Substitutions in a nanobody against an Smr/MutS family protein

The surface covered by this nanobody comprised two strands, a short helix and the adjoining loops of an Smr/MutS family protein from Oscillospiraceae. All structures and binding effects described here were computed, and none was measured.

Target sequence: MRFKREGPVAVVDLHGVYEREARMLLEGWLNQAPEEVQELRVIHGYQRGTVLRDMVREEFAHPRVAVVLPSLNPGETRLLLRNPGKEKRTGPQTHGKKRGR

Starting nanobody: QVQLVESGGGLVQAGGSLRLACIASGRIFSIYIMAWFRQAPGKEREFVAAIERIGDQTYYGESVKGRFTISRDNAKNTVYLQMNRLKPEDTAVYFCAANNRAGIKILKGLADGFWGQGTQVTVSS

Structure prediction before any mutation:
Amino acid sequence: MRFKREGPVAVVDLHGVYEREARMLLEGWLNQAPEEVQELRVIHGYQRGTVLRDMVREEFAHPRVAVVLPSLNPGETRLLLRNPGKEKRTGPQTHGKKRGR
Amino acid sequence: QVQLVESGGGLVQAGGSLRLACIASGRIFSIYIMAWFRQAPGKEREFVAAIERIGDQTYYGESVKGRFTISRDNAKNTVYLQMNRLKPEDTAVYFCAANNRAGIKILKGLADGFWGQGTQVTVSS
């Protein structure tokens, strides 16, 4: 299973995943991540290129992610997660500008 | 735009405590995630602690967890760093940072947003 959880920490292994798919997997999981999860550790590698690492560390953004920290392991990045709050657990409810108006 | 001014640094013996403060001037402070970073000579800037806009959640670097406490007083536009059980390894310039984006990114000690000038903390043996 790609995502594993042990208490407040989750780990995802994105080795061998194309950058676009990796971005979608991260976004999808974070949209539904249990509120008790305080950290997601992302394994992305570094030896065969840095595309995933650079996406995770520099480009990726999500409302659940408060702090992005490098790990001592250069193939890993730590995402410290914020609590989603009671009234909102996902992004804006609009999916387009033609939502009934 | 916001200006950040740190204070409370100084010289302290190992095992001692210091309380840093960072006062923000400008727009309403409560719209910013506040953070502390530090930089020792010859090293990259290191994440120390961060606190959410209303103070309901805090985050800590591994080297300071359990010893340092970040807090904020939005009425005074101030964020604090209580540093206990200080070690010589805590010697650094401590910087306050503010960001109103969804997250604070730390790549090689860099963060998006506004930065203070820093305050020196020196912990002697």

Residues are numbered sequentially along each chain. At the start, the binder's CDR3 loop lay along target residues A66 to L69 and reached toward E58, while CDR2 gathered around target R82. In the binder's framework, F47 rested on target V67 and L69, and E62 formed a salt bridge with target R78. Each mutant was built from the best design so far and compared with it.

1. The first substitution was Y59→V in CDR2, where the tyrosine lay against target A66, V67, L80 and R82. It was predicted to impair binding. The mutant could not be placed on the target with confidence, perhaps because valine was too short to span that largely nonpolar patch.

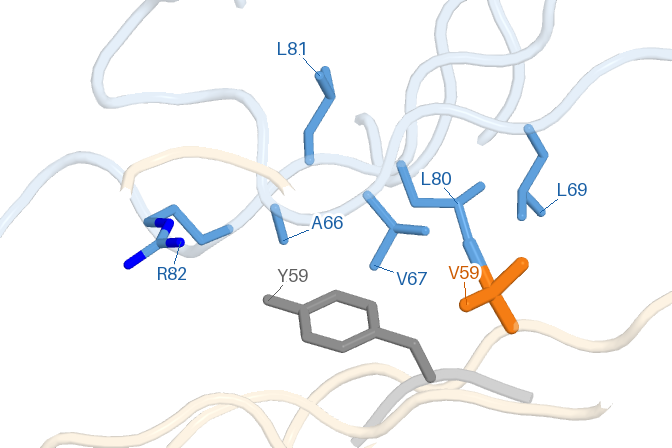
Y59→V beside target A66, V67, L80 and R82, with the old side chain gray, the new one orange and target residues blue. Dashes in these pictures mark polar contacts in a single prediction; the description keeps to bonds found in a majority of the models.

2. I104→M altered a CDR3 residue whose backbone was hydrogen-bonded to the backbones of target A66 and V68. Predicted binding was essentially unchanged. The binder shifted, and methionine only grazed target A66. The contacts did not explain why losing those bonds cost so little. Isoleucine stayed.

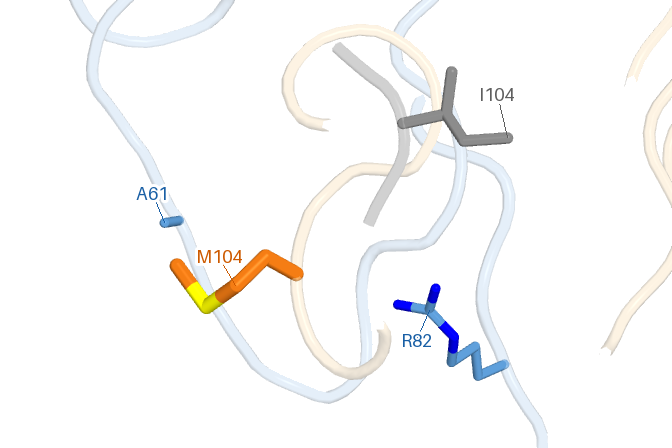
I104→M near target A61 and R82, with the old binder overlaid on the new pose.

3. E52→D shortened the CDR2 side chain that formed a salt bridge with target R82, and I104→T put a polar residue at the backbone pairing with target A66 and V68. This mutant was less likely to bind, by the model. No reliable pose emerged, and either substitution could have been responsible.

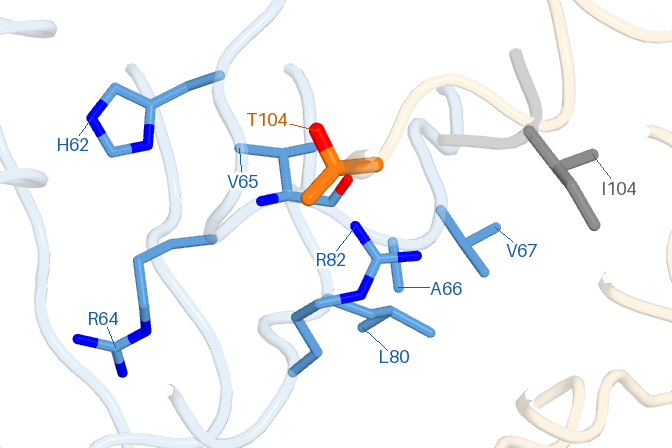
I104→T near target V65, A66 and V67, with the mutant overlaid on the earlier pose.

4. A102→P and L107→S were made together in CDR3. The alanine had no lasting target contact, and the leucine leaned on target E58. The pair was computed to be favorable and was carried forward. In a shifted pose, S107 hydrogen-bonded to the backbone of target V68, while P102 still lacked a steady partner. The new bond or a loop stiffened by proline might have helped, but their effects could not be separated.

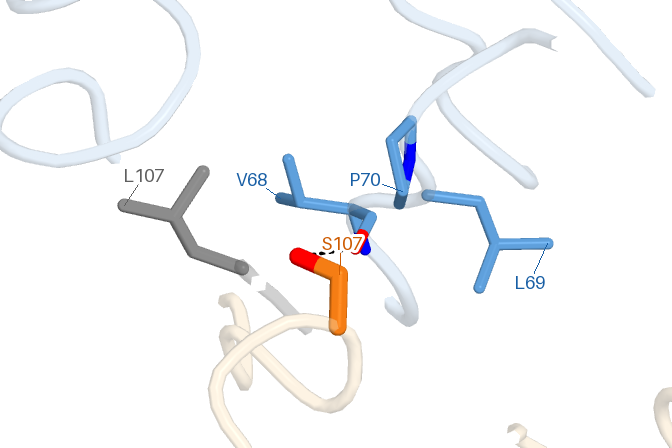
L107→S beside target V68, L69 and P70, with the old binder overlaid on the new pose.

5. G103→T added a side chain where CDR3 only brushed target V65 and A66. It was predicted to boost binding and was kept. The pose moved again, threonine settled against target V65 and hydrogen-bonded to its backbone, and binder S107 gained a bond to target E58. With both a methyl and a hydroxyl, threonine probably suited a spot offering a nonpolar side chain beside exposed backbone.

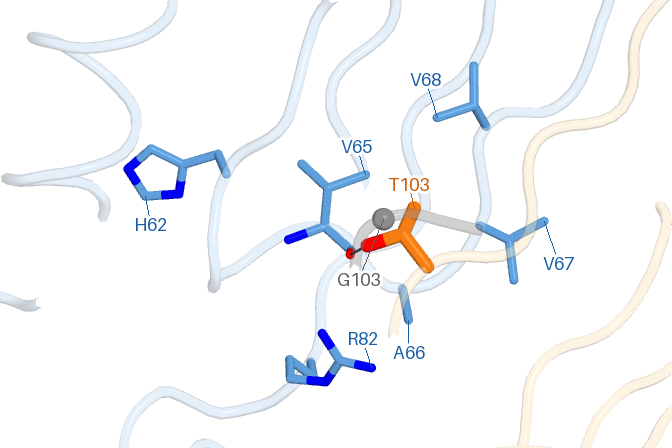
G103→T among target H62, V65, A66 and V67.

6. Y32→D changed a CDR1 residue with no steady target contact, while E52→G removed the side chain paired with target R82. The mutant came out behind in the prediction. Neither new residue engaged the target, although binder I33 now touched target A66 and binder S107 touched target R57. The missing salt bridge was a plausible cause, though an indirect effect of D32 remained possible.

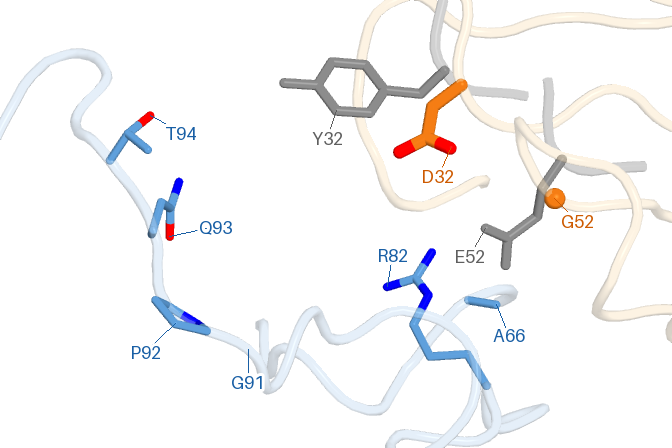
Y32→D and E52→G, shown with target A66, R82 and G91 to T94.

7. K105→I replaced a CDR3 lysine that lay on target V68 and hydrogen-bonded to the backbones of target E58 and F60. The model judged it unfavorable. Isoleucine retained only the V68 contact, and binder S107 lost its bond to target E58, which binder K108 now touched. A purely hydrocarbon side chain could not supply the hydrogen bonds that this site apparently rewarded.

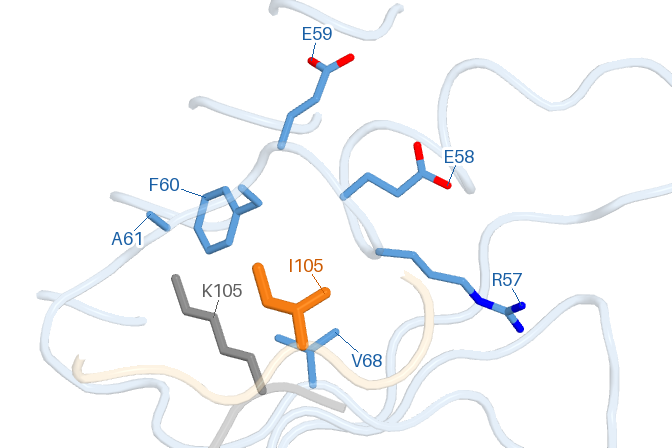
K105→I with target E58, F60 and V68.

8. The next mutant combined I54→S, K105→E and S107→R. In CDR2, I54 had no regular partner. In CDR3, K105 bonded to the target's E58 and F60 backbone, and S107 bonded to E58. The combination was predicted to diminish binding. S54 remained out of contact, E105 scarcely reached target E58 and V68, and R107 rested on target E58 without the former bond. An acid probably fitted poorly beside the target's E58 and E59, but no single substitution could be blamed.

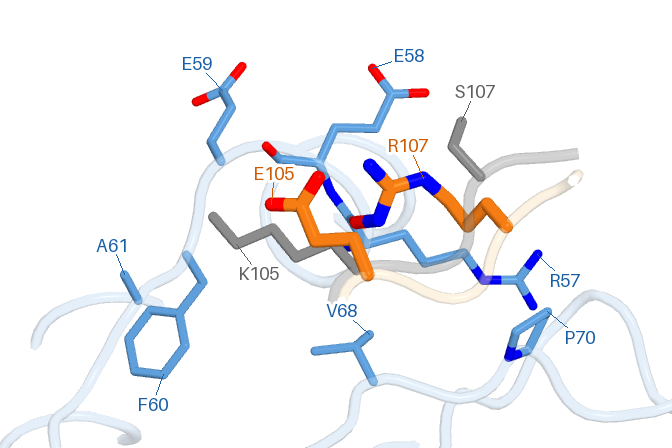
K105→E and S107→R near target R57, E58, E59 and V68.

9. K105→Y brought an aromatic ring to the same position, where lysine linked target V68 with the E58 and F60 backbone. This mutant came out far ahead in the prediction and became the best design so far. Tyrosine lay against target E58, F60 and V68 and kept a hydrogen bond to the F60 backbone. Binder I106 gained contact with target V68 and binder K108 with target E58, although binder S107 lost its bond. Tyrosine seemed to combine a broad packing surface with the hydrogen-bonding ability that isoleucine lacked.

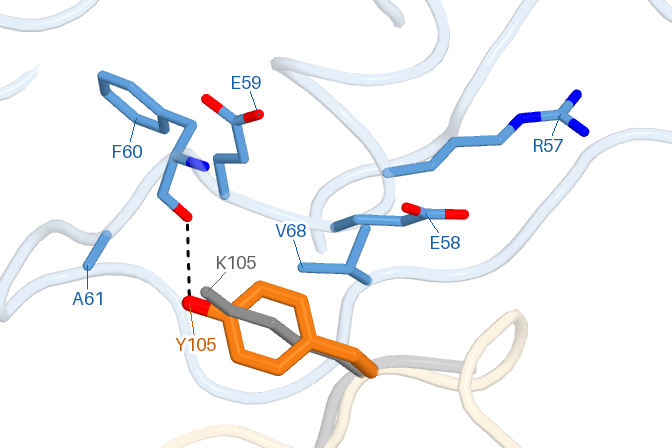
K105→Y among target E58, E59, F60 and V68.

10. Y59→F, P102→T and Y105→L came together. Y59 covered target A66, V67, L80 and R82, the P102 backbone by now bonded to target R82, and Y105 met target E58, F60 and V68. Binding was predicted to be severely impaired. F59 and T102 preserved their predecessors' contacts, but L105 only skimmed target R57 and V68. The pose shifted, and binder I106 lost its contact with target V67 and its backbone bond to V68. Losing Y105 was the likeliest cause, though it was not tested alone.

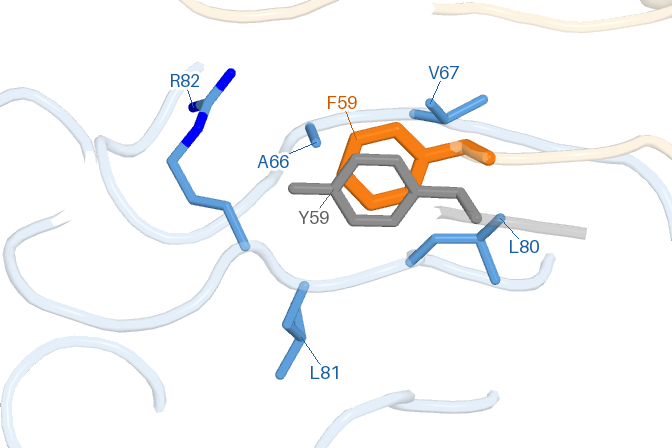
Y59→F against target A66, V67, L80 and R82.

11. E52→D was then tried by itself, taking one methylene from the binder's salt-bridge partner for target R82. It was computed to be strongly unfavorable. Aspartate made no steady target contact. The charge was the same, so the shorter side chain probably could not reach the arginine in this version of CDR2.

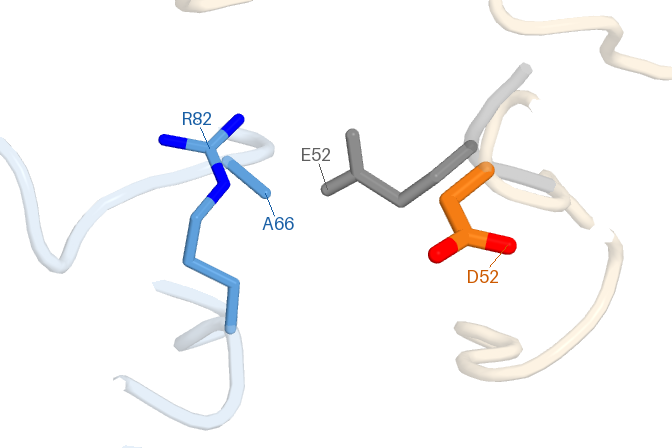
E52→D with target A66 and R82.

12. I106→N placed an amide where CDR3 covered target V67 to P70 and paired with the V68 backbone. By the model, this mutant was much less likely to bind. Asparagine touched only target V68, and the binder slid: the backbone pairing with V68 passed from binder positions 104 and 106 to Y105, which lost its hold on target E58 and F60. Binder K65 also approached the like-charged target R78. A polar side chain apparently could not anchor the loop on this hydrophobic strand.

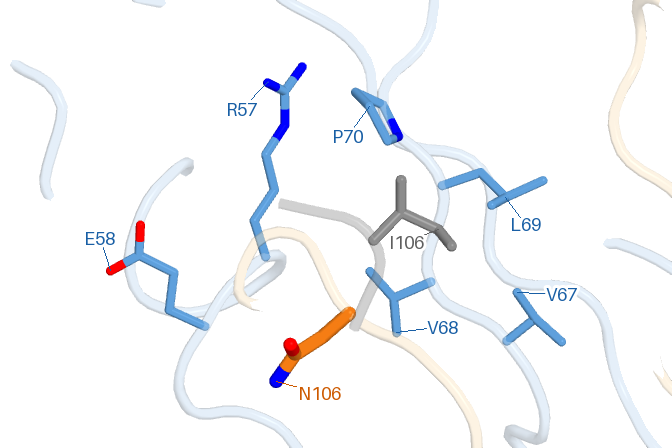
I106→N beside target V67, V68, L69 and P70.

13. I106→V trimmed one carbon from that same isoleucine on target V67 to P70. The substitution was predicted to improve binding and was retained. Valine kept the backbone bond to target V68 and contacts with V68, L69 and P70, while binder K108 gained a bond to the target's E58 backbone. Still nonpolar and branched in the way strands favor, valine may simply have fitted more comfortably.

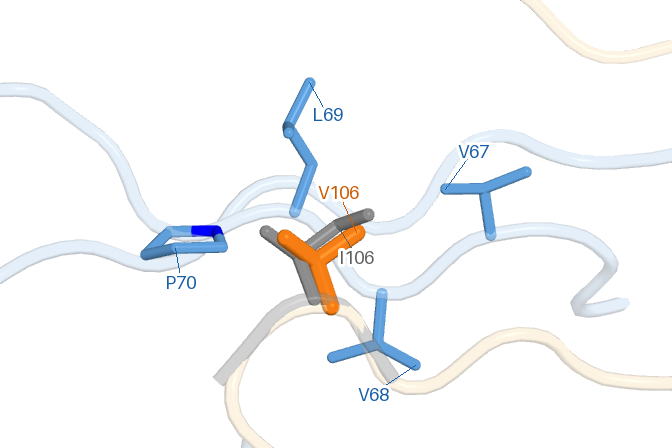
I106→V beside target V67, V68, L69 and P70.

14. This mutant carried E52→D, Q57→N and I104→L. E52 paired with target R82, Q57 of CDR2 lay on target R82 and bonded to N83, and I104 touched target V67 while bonding to the A66 and V68 backbone. The set was computed to be favorable, and all three were carried forward. This time D52 formed the salt bridge. N57 contacted target R82, N83 and K86 and kept a bond to the N83 backbone, while L104 preserved the isoleucine's contacts. Binder D56 gained a backbone pairing with target K86, and binder Y105 bonded to the target's E59 backbone, although T103 lost its packing and K108 its hydrogen bond. The shorter N57 may have let CDR2 sit closer, bringing aspartate within reach, but that was not tested separately.

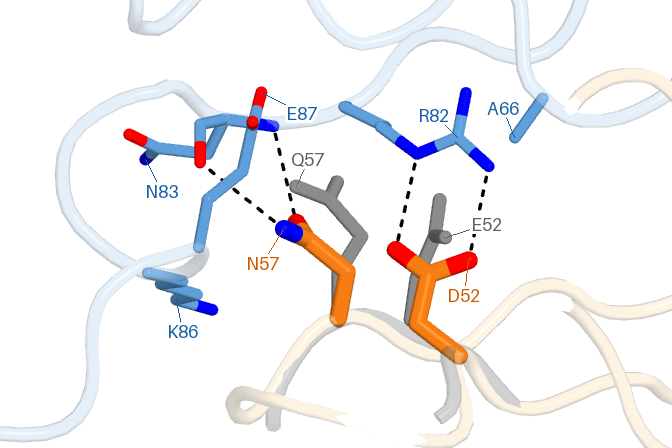
Q57→N and E52→D near target R82, N83 and K86, with the old binder overlaid on the new pose.

15. D56→K and Y59→R put positive charges into CDR2, where D56 lay along target K86 and Y59 covered target A66, V67, L80 and R82. The mutant fell far behind in the prediction. No trustworthy pose was found. Repulsion from target R82 and K86, loss of the ring, or both could have accounted for it.

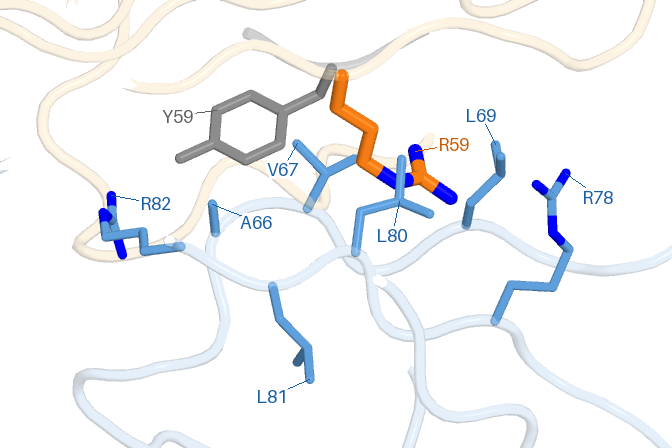
Y59→R near target V67, L80 and R82, with the mutant overlaid on the earlier pose.

16. I54→V, Y59→H and S107→P were combined. I54 just reached target E87, Y59 occupied its patch beside target V67 and L80, and S107 lightly touched target R57, V68 and P70. Together they were predicted to diminish binding sharply. The complex again could not be modelled with confidence. Histidine may have been too small and polar for the patch, or proline may have distorted CDR3.

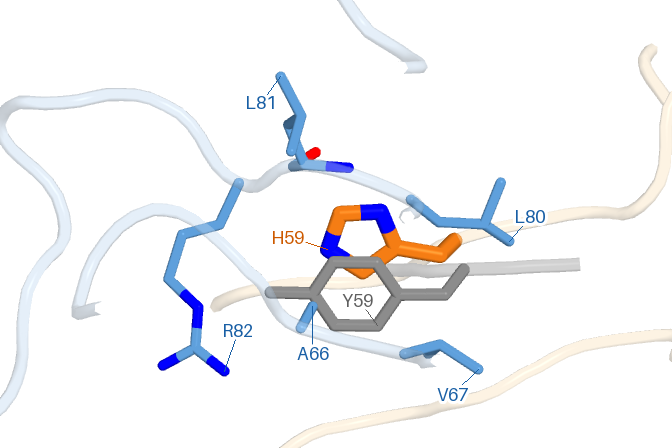
Y59→H with target A66, V67, L80 and R82.

17. L104→M revisited the CDR3 position that touched target V67 and paired with the A66 and V68 backbone. The prediction put the mutant about level, so leucine stayed. Methionine preserved all these contacts, suggesting that similarly sized nonpolar side chains were interchangeable here.

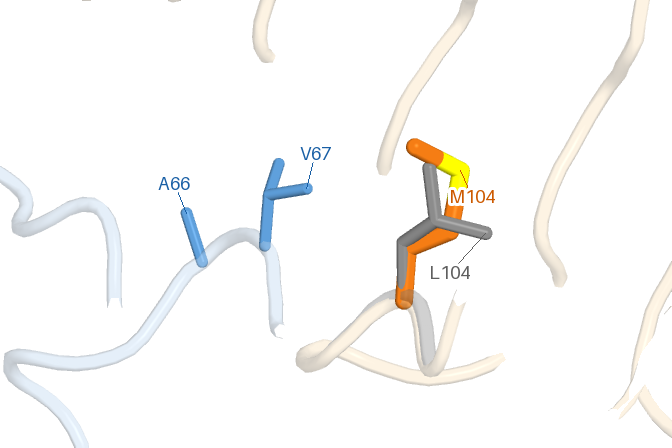
L104→M beside target A66 and V67.

18. D56→Q removed a negative charge from the CDR2 residue that rested on target K86 and paired with its backbone. It was computed to be roughly neutral and was not kept. Glutamine maintained both interactions, so the backbone probably mattered more than the charge.

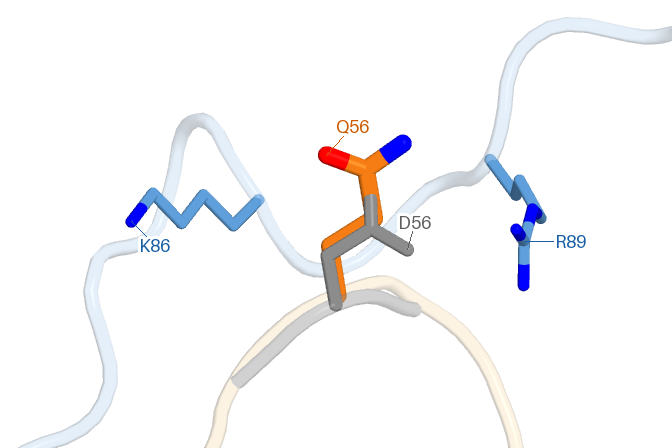
D56→Q near target K86 and R89.

The best design overall was mutant 14, which carried E52→D, Q57→N, A102→P, G103→T, I104→L, K105→Y, I106→V and L107→S. It had a confidently modelled interface and was predicted to bind far better than the starting nanobody.

Final nanobody: QVQLVESGGGLVQAGGSLRLACIASGRIFSIYIMAWFRQAPGKEREFVAAIDRIGDNTYYGESVKGRFTISRDNAKNTVYLQMNRLKPEDTAVYFCAANNRPTLYVSKGLADGFWGQGTQVTVSS

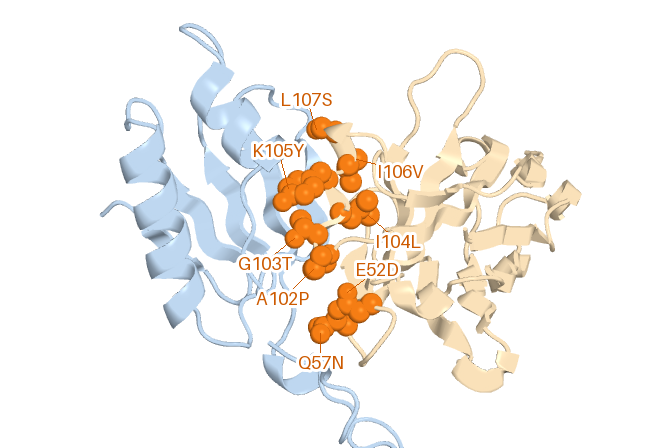
The final complex, with the target pale blue, the binder pale orange and side chains that differ from the start shown as orange spheres.

Against this target, the predictions favored a CDR3 that paired its backbone with target A66 and V68, with leucine, isoleucine or methionine at binder position 104 and a small, branched hydrophobic residue at 106. Threonine at binder position 103 supplied a bond to the target's V65 backbone. Tyrosine at 105 gave the largest predicted gain from a single substitution, covering target V68 while bonding to the backbone at the end of the helix.

In CDR2, the predictions favored keeping the tyrosine at 59 over target A66, V67, L80 and R82, and an acid at 52 that could reach target R82. Aspartate served there only alongside N57 and L104. Binder positions 56 and 57 extended the interface through bonds to the target's K86 and N83 backbone, while framework F47 and E62 held their contacts throughout the comparison of starting and final designs. The predictions argued against a small side chain at binder position 59, an aliphatic one at 105 and a polar one at 106. Less certainly, since these came only in combinations, they disfavored an acid facing target E58 and positive charges facing target R82 and K86.